Substitutions in a minibinder against a Chitinophaga DUF541 protein

The target is a DUF541 domain-containing protein from Chitinophaga.

Target sequence: MKKILLAAMVLLAASNSYSQEKETSIEVRGVAKLDREVESYYIDFAIAEEYGETEGRKPFEDLKKAFFAKAKAAGLEESRFKEDKMAYQALQYYREGTLYTFETRTKEELLKATRLANGGGVVTIAGSRLKFKPVKDDEKLYDAAFSVCKEKAASLAKALNKKLGAVLTVTDYTSPELVSEENFYYKPATDQYYYLSVKFAIE

Starting binder sequence: SLEALANNPDRLHQLRVILWALAPKDDPNDLSDEEMEQIIIDFFKDQGVPASDEEYREKAKYVAEKFRSQ

The two are predicted to dock like this:
Amino acid sequence: MKKILLAAMVLLAASNSYSQEKETSIEVRGVAKLDREVESYYIDFAIAEEYGETEGRKPFEDLKKAFFAKAKAAGLEESRFKEDKMAYQALQYYREGTLYTFETRTKEELLKATRLANGGGVVTIAGSRLKFKPVKDDEKLYDAAFSVCKEKAASLAKALNKKLGAVLTVTDYTSPELVSEENFYYKPATDQYYYLSVKFAIE
Amino acid sequence: SLEALANNPDRLHQLRVILWALAPKDDPNDLSDEEMEQIIIDFFKDQGVPASDEEYREKAKYVAEKFRSQ
Repeated sequence: MKKILLAAMVLLAASNSYSQEKETSIEVRGVAKLDREVESYYIDFAIAEEYGETEGRKPFEDLKKAFFAKAKAAGLEESRFKEDKMAYQALQYYREGTLYTFETRTKEELLKATRLANGGGVVTIAGSRLKFKPVKDDEKLYDAAFSVCKEKAASLAKALNKKLGAVLTVTDYTSPELVSEENFYYKPATDQYYYLSVKFAIE
Repeated sequence: SLEALANNPDRLHQLRVILWALAPKDDPNDLSDEEMEQIIIDFFKDQGVPASDEEYREKAKYVAEKFRSQ
């Protein structure tokens, strides 16, 4: 429906442009901020043997047992952790080890899981990610972005002692694909914008 | 050493996840300076690196300033 309306408005604008085009319009840009909701948090744990033949070096199976014993003591059962040996190989540690991904929907469990990494370097956080809930109703966000455009255009028309007229052109600068997951470091990049440029006739 | 810990990328990554998880609205900038520094001090102490209380506070402030500047 919006695409049909946009096409019709573009055709009408082209017709009017041939007769009135030089001084009779203003173009404004408007955004509506999208606050993304988090669906899930992910932590990747690398469990790897120490380098070399140091005294007291533990074999991988003992490291794995210790990791899951610590997890269970924190209330996190082994079944919650998904092994990904290919992701471990991609780290290029070249040591006996593996990678486990832990997924949770709550910050409480996220905190418990982060404490499973240790200072000895044999259990590390190799990555952290979040997954966003899908945006289900972007019509309201486009309406909000358009309303910003209309308010700006009305203010500019008033400053010019003109009346705001019909919409001539709408250009959608919104990213065609919303980010569904992102790695984060200090502050996840959760802000996204619905972004329109709108050309209005003025009279 | 505490200096090595405060500059270890893997430990700082773990600490960033902790700060983010404790922060209101998923933004560590909503933590006060005192809250952030105390979380960092607790993290350093949990790593078992011996240091004085003053040394922990000094390094926690250093790490906190690094995180806020990013």

None of these binders has been made or assayed, so every structure and binding effect is a prediction.

1. Problem: The starting binder is the first template. Its R16, in helix 2, rests against target Y185 and Y186. What does R16P do? Solution: The substitution is predicted to be tolerated, and the template stays. P16 retains Y185, while elsewhere some hydrogen bonds disappear and binder D46 gains a salt bridge to target R115. Proline usually strains a helix, but gains and losses may balance here.

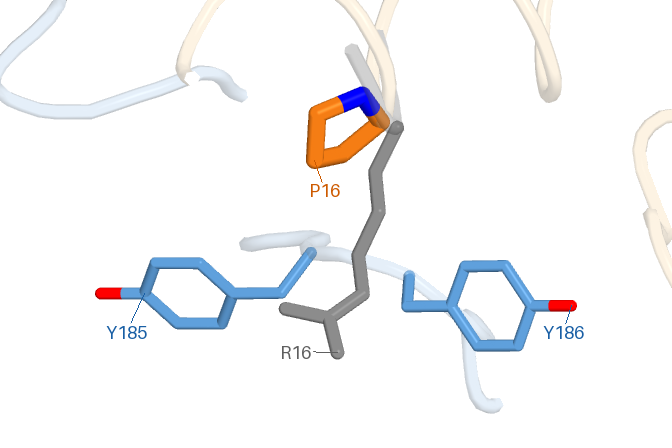
R16P beside target Y185 and Y186, with the old side chain gray, the new one orange and target residues blue. In every panel, a dashed line is a polar contact in that particular model; the text goes by what most predictions agree on, which may be fewer bonds.

2. Problem: Binder I18, in helix 2, touches target T114. How does I18H fare? Solution: This design is a poorer predicted binder. It cannot be placed reliably on the target, so its contacts are unknown. A polar ring may be a bad match for a spot that accommodates an aliphatic side chain.

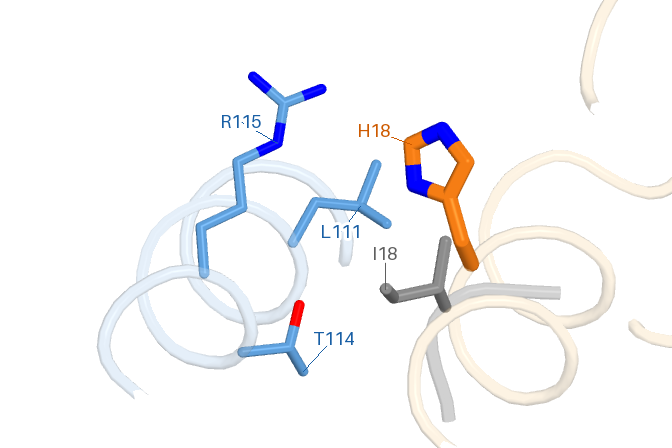
I18H with target L111, T114 and R115.

3. Problem: L22, in binder helix 2, lies against target L111. What follows from the larger, aromatic side chain of L22F? Solution: The change is computed to be unfavorable. No dependable bound arrangement emerges, leaving only the guess that a rigid ring fits less easily than leucine.

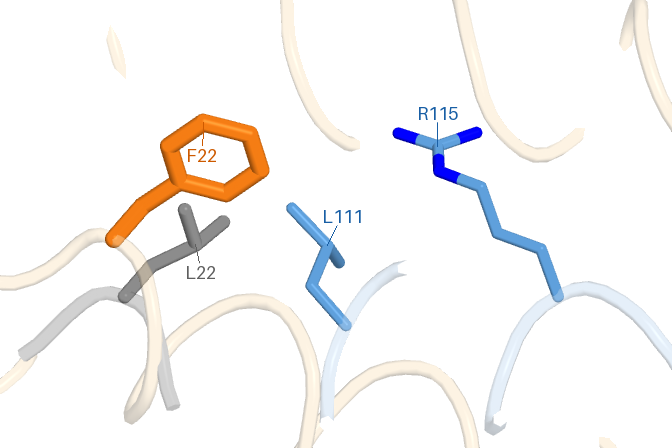
L22F with target L111 and R115.

4. Problem: Binder R11, in helix 2, forms a hydrogen bond to the backbone of N118 in a target loop. R11K preserves the positive charge; what is its effect? Solution: It is predicted to destabilize the complex. The binder's placement becomes uncertain. Lysine may keep much of arginine's bulk without reproducing its hydrogen bonding.

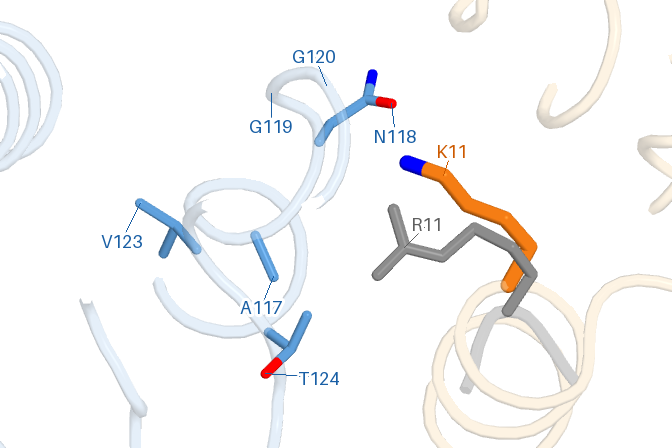
R11K near target A117, N118, G119 and G120.

5. Problem: R11A shortens the same side chain to a methyl group, which cannot hydrogen-bond to target N118. How does this design compare? Solution: It is a far better predicted binder and becomes the template. A11 sits against target G119, binder Q14 and Q47 gain hydrogen bonds to the G119 backbone, and binder D10 meets target T124. A small residue probably lets this glycine-rich loop approach more closely than either arginine or lysine allows.

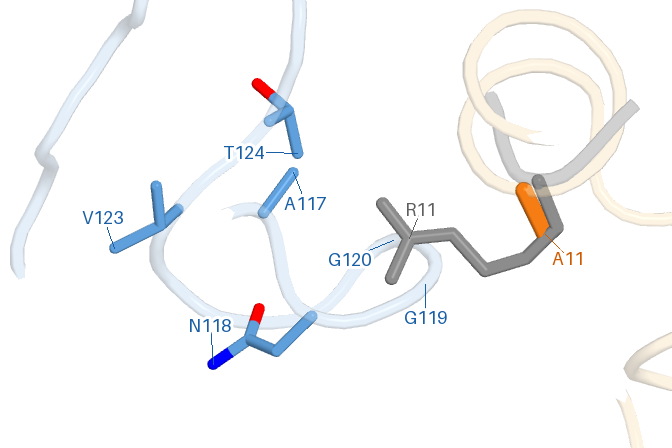
R11A near target N118, G119, G120 and T124.

6. Problem: W20, in binder helix 2, lies among target Y41, L110, L130 and F184, with its backbone hydrogen-bonded to target K107. What happens with W20E? Solution: The substitution is predicted to be severely damaging. Of those partners, E20 keeps only F184. A short, charged side chain likely leaves this largely hydrophobic pocket unfilled and is costly to remove from water.

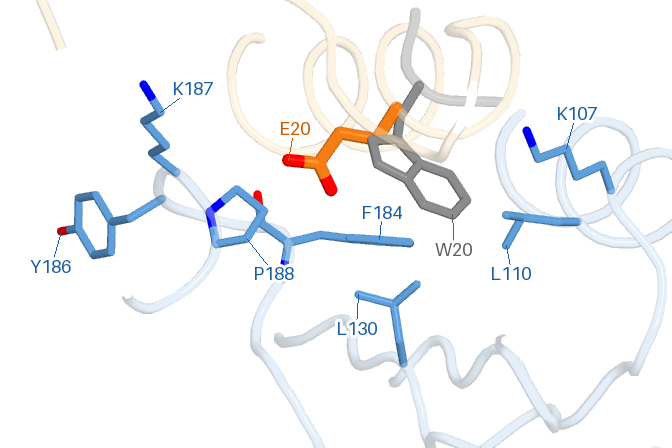
W20E among target K107, L110, L130 and F184.

7. Problem: Binder D10, in helix 2, touches target T124. Does exchanging its charge for a hydrophobic group, in D10L, matter? Solution: The computed effect is neutral, so D10 stays. L10 reaches target G120 as well as T124, but binder H13 loses target I125 and binder D27 loses target P188. The added contact seems to bring no net benefit.

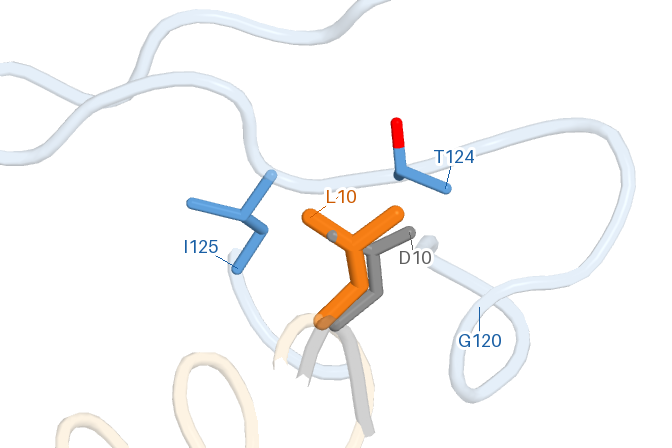
D10L with target G120, T124 and I125.

8. Problem: F43, in binder helix 3, only grazes target G119. What should be expected of F43L? Solution: It is predicted to destabilize the complex greatly. L43 has no persistent contact with the target, and the shifts elsewhere, which include new salt bridges, do not explain so large a loss. Phenylalanine may support the binder's own fold and thereby position the binding helix.

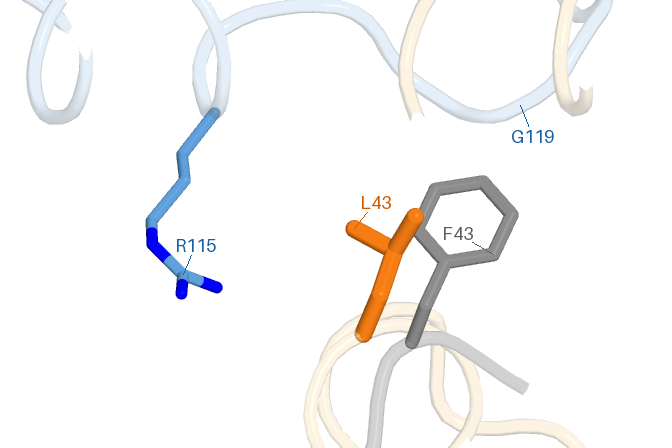
F43L with target R115 and G119.

9. Problem: D26, in the binder loop after helix 2, makes a salt bridge with target K107. How does D26Y change the picture? Solution: It is predicted to be tolerated, without improving on the template, and is not kept. Y26 spreads across target V38, Y41, K107, L130, P188 and T190 and hydrogen-bonds to Y41. However, the salt bridge is gone, and binder H13 loses target G127 and S128. These losses may cancel the broader packing.

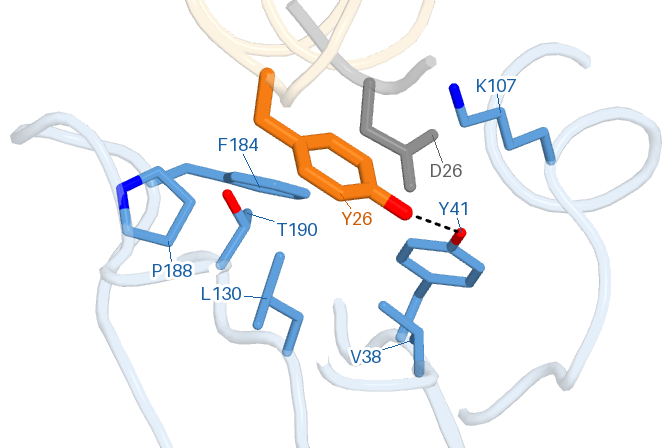
D26Y among target V38, Y41, K107, L130, P188 and T190.

10. Problem: In the current template, binder I18 contacts both L111 and T114 on a target helix. What does its isomer do in I18L? Solution: Predicted binding is about the same, and isoleucine remains. L18 holds T114 but lets go of L111. Taken with the histidine design, this suggests that aliphatic character matters more here than exact branching.

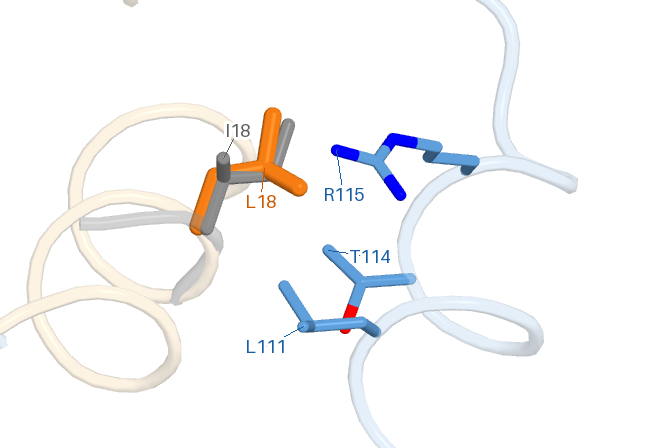
I18L with target L111, T114 and R115.

11. Problem: Q47, in binder helix 3, hydrogen-bonds to the backbone of target G119. What is the result of Q47Y? Solution: The substitution is computed to be unfavorable. Y47 still bonds to that backbone and adds packing against target N118 and G119, so the contacts offer no explanation. Perhaps a bulky ring is awkward so near this loop.

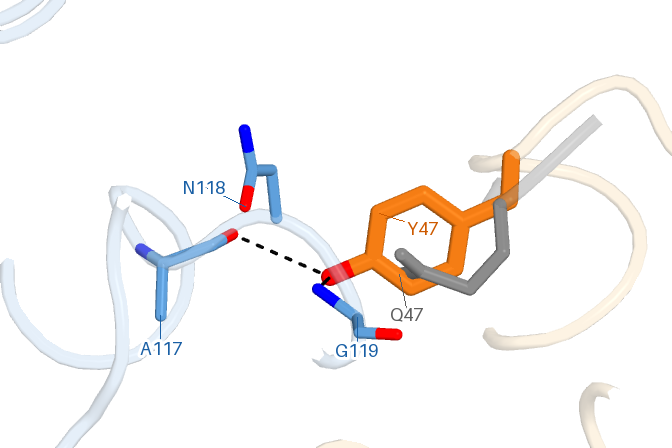
Q47Y with target A117, N118 and G119.

12. Problem: D10A removes the carboxylate from the binder residue lying against target T124. How does the design respond? Solution: The change is predicted to be tolerated, leaving the template as it is. A10 still touches T124. Since aspartate, leucine and alanine perform alike, this position appears to depend little on charge or size.

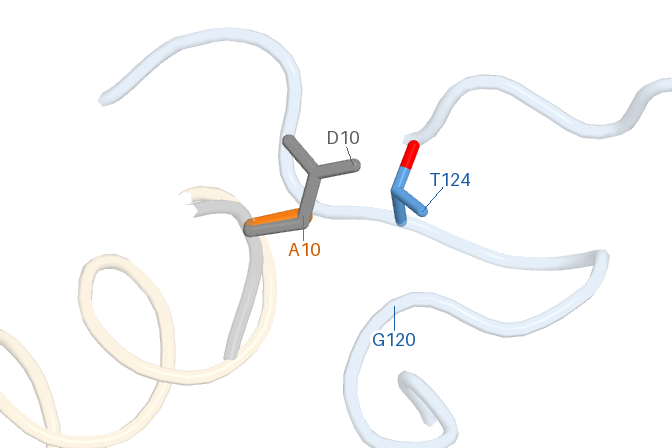
D10A with target G120 and T124.

13. Problem: Binder W20 occupies the pocket lined by target Y41, L110, L130 and F184. What does the smaller ring of W20Y do there? Solution: It is predicted to be advantageous, and the template now carries R11A+W20Y. Y20 trades L130 for target P188 and keeps the other partners, while binder D27 exchanges its P188 contact for a salt bridge to target K187. The pocket seems to want an aromatic ring, which glutamate lacks, and tyrosine may settle into it more comfortably than tryptophan.

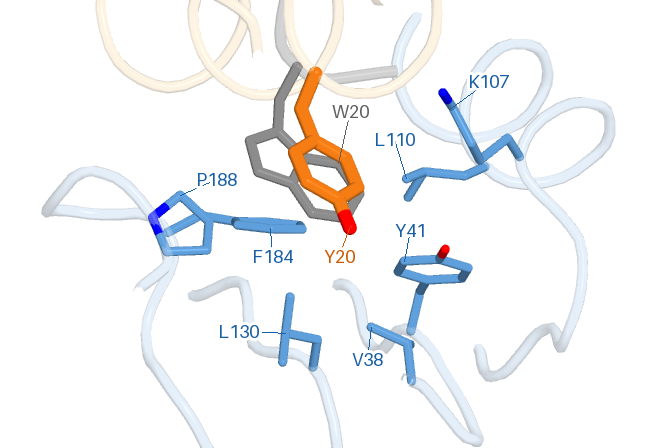
W20Y among target Y41, L110, L130, F184 and P188.

14. Problem: Binder R16 now leans on target Y185 and hydrogen-bonds to its backbone. Where does R16V lead? Solution: The result is a poorer predicted binder. V16 touches target Y185 and Y186, but the hydrogen bond is lost, as is the salt bridge from binder D27 to target K187. Those polar losses may be responsible. The tolerated proline design comes from an earlier template, where R16 has no such bond to lose.

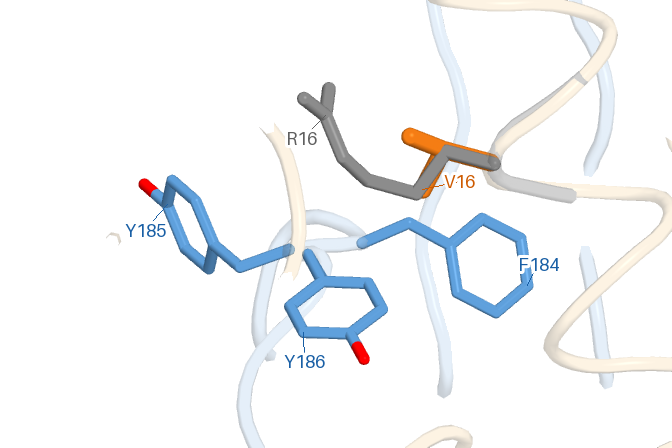
R16V with target F184, Y185 and Y186.

15. Problem: R16I replaces the same arginine, bonded to target Y185, with a side chain one carbon larger than valine. How does it compare with the template? Solution: This substitution is predicted to be damaging. I16 contacts Y185 without the hydrogen bond, and binder Y20 loses target L110. As with valine, nonpolar contact apparently fails to replace what arginine supplies in this template.

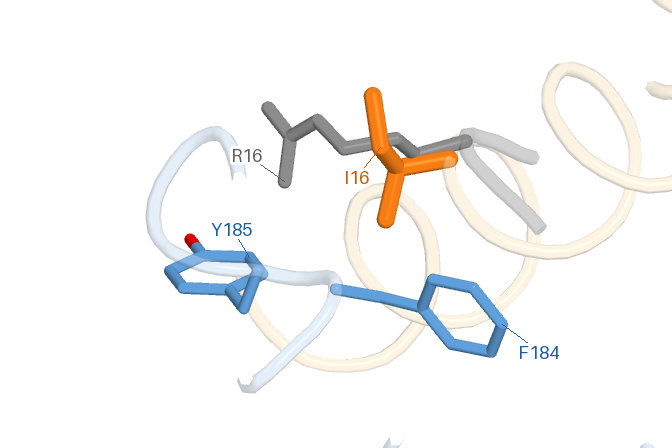
R16I with target F184 and Y185.

16. Problem: V17, in binder helix 2, nestles against target L110, T114 and F184. What comes of lengthening it with V17L? Solution: The change is predicted to stabilize the complex and joins the template. L17 gives up L110, keeps T114 and F184, and reaches target strand residues I125 and S128. Its longer reach and stronger helix preference may outweigh the loss of binder R16's hydrogen bond and binder I18's contact with T114.

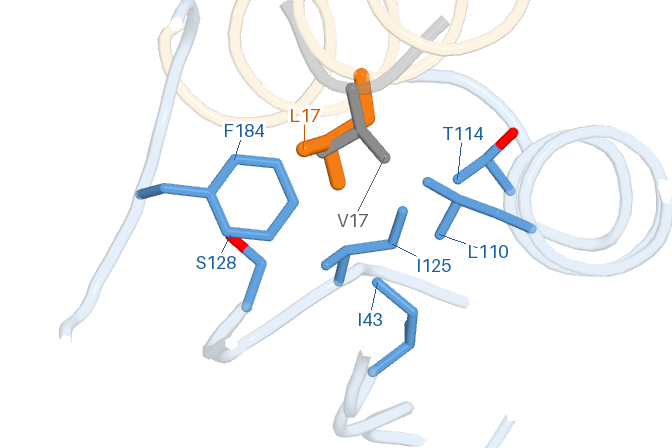
V17L among target L110, T114, I125, S128 and F184.

17. Problem: Binder Y20 now hydrogen-bonds to target Y41 and packs against it and target K107, L110, F184 and P188. What happens when Y20F deletes the hydroxyl? Solution: The substitution is predicted to be tolerated, with no gain, so tyrosine stays. F20 loses the bond to Y41 but preserves all the packing and its backbone bond to K107. The ring therefore seems to do most of the work.

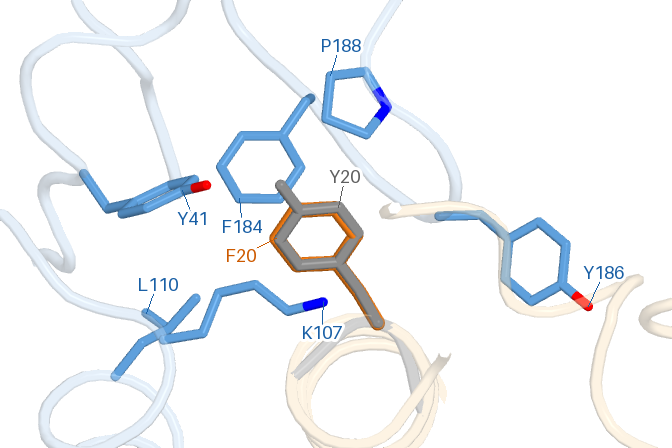
Y20F among target Y41, K107, L110, F184 and P188.

The best design overall is R11A+V17L+W20Y. It is a far better predicted binder than the start, and its interface is modelled with confidence.

Final binder sequence: SLEALANNPDALHQLRLILYALAPKDDPNDLSDEEMEQIIIDFFKDQGVPASDEEYREKAKYVAEKFRSQ

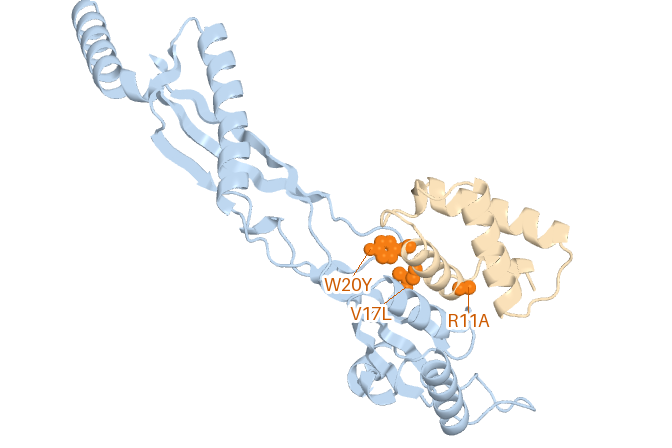
The whole final complex, with the target pale blue, the binder pale orange and the side chains changed by R11A+V17L+W20Y as orange spheres.

For this target, the predictions favor an interface carried by binder helix 2. Position 11 does best with a small alanine beside target G119, where binder Q14 and Q47 can bond to the loop's backbone. Position 17 prefers leucine to valine, reaching target I125 and S128. Position 20 calls for an aromatic ring against target Y41, L110 and F184, preferably tyrosine or phenylalanine. Aliphatic residues suit positions 18 and 22, facing the target helix around L111.

Around this core, the predictions favor keeping binder R16 next to target Y185, and binder F43 despite its minimal target contact. In the binder's loop, D26 and D27 pair with target K107 and K187, although tyrosine serves about equally at 26. Position 10 accepts every residue tried. The binder choices to avoid, as computed, are above all glutamate at 20 and leucine at 43, along with long basic side chains at 11, valine or isoleucine at 16, histidine at 18, phenylalanine at 22 and tyrosine at 47.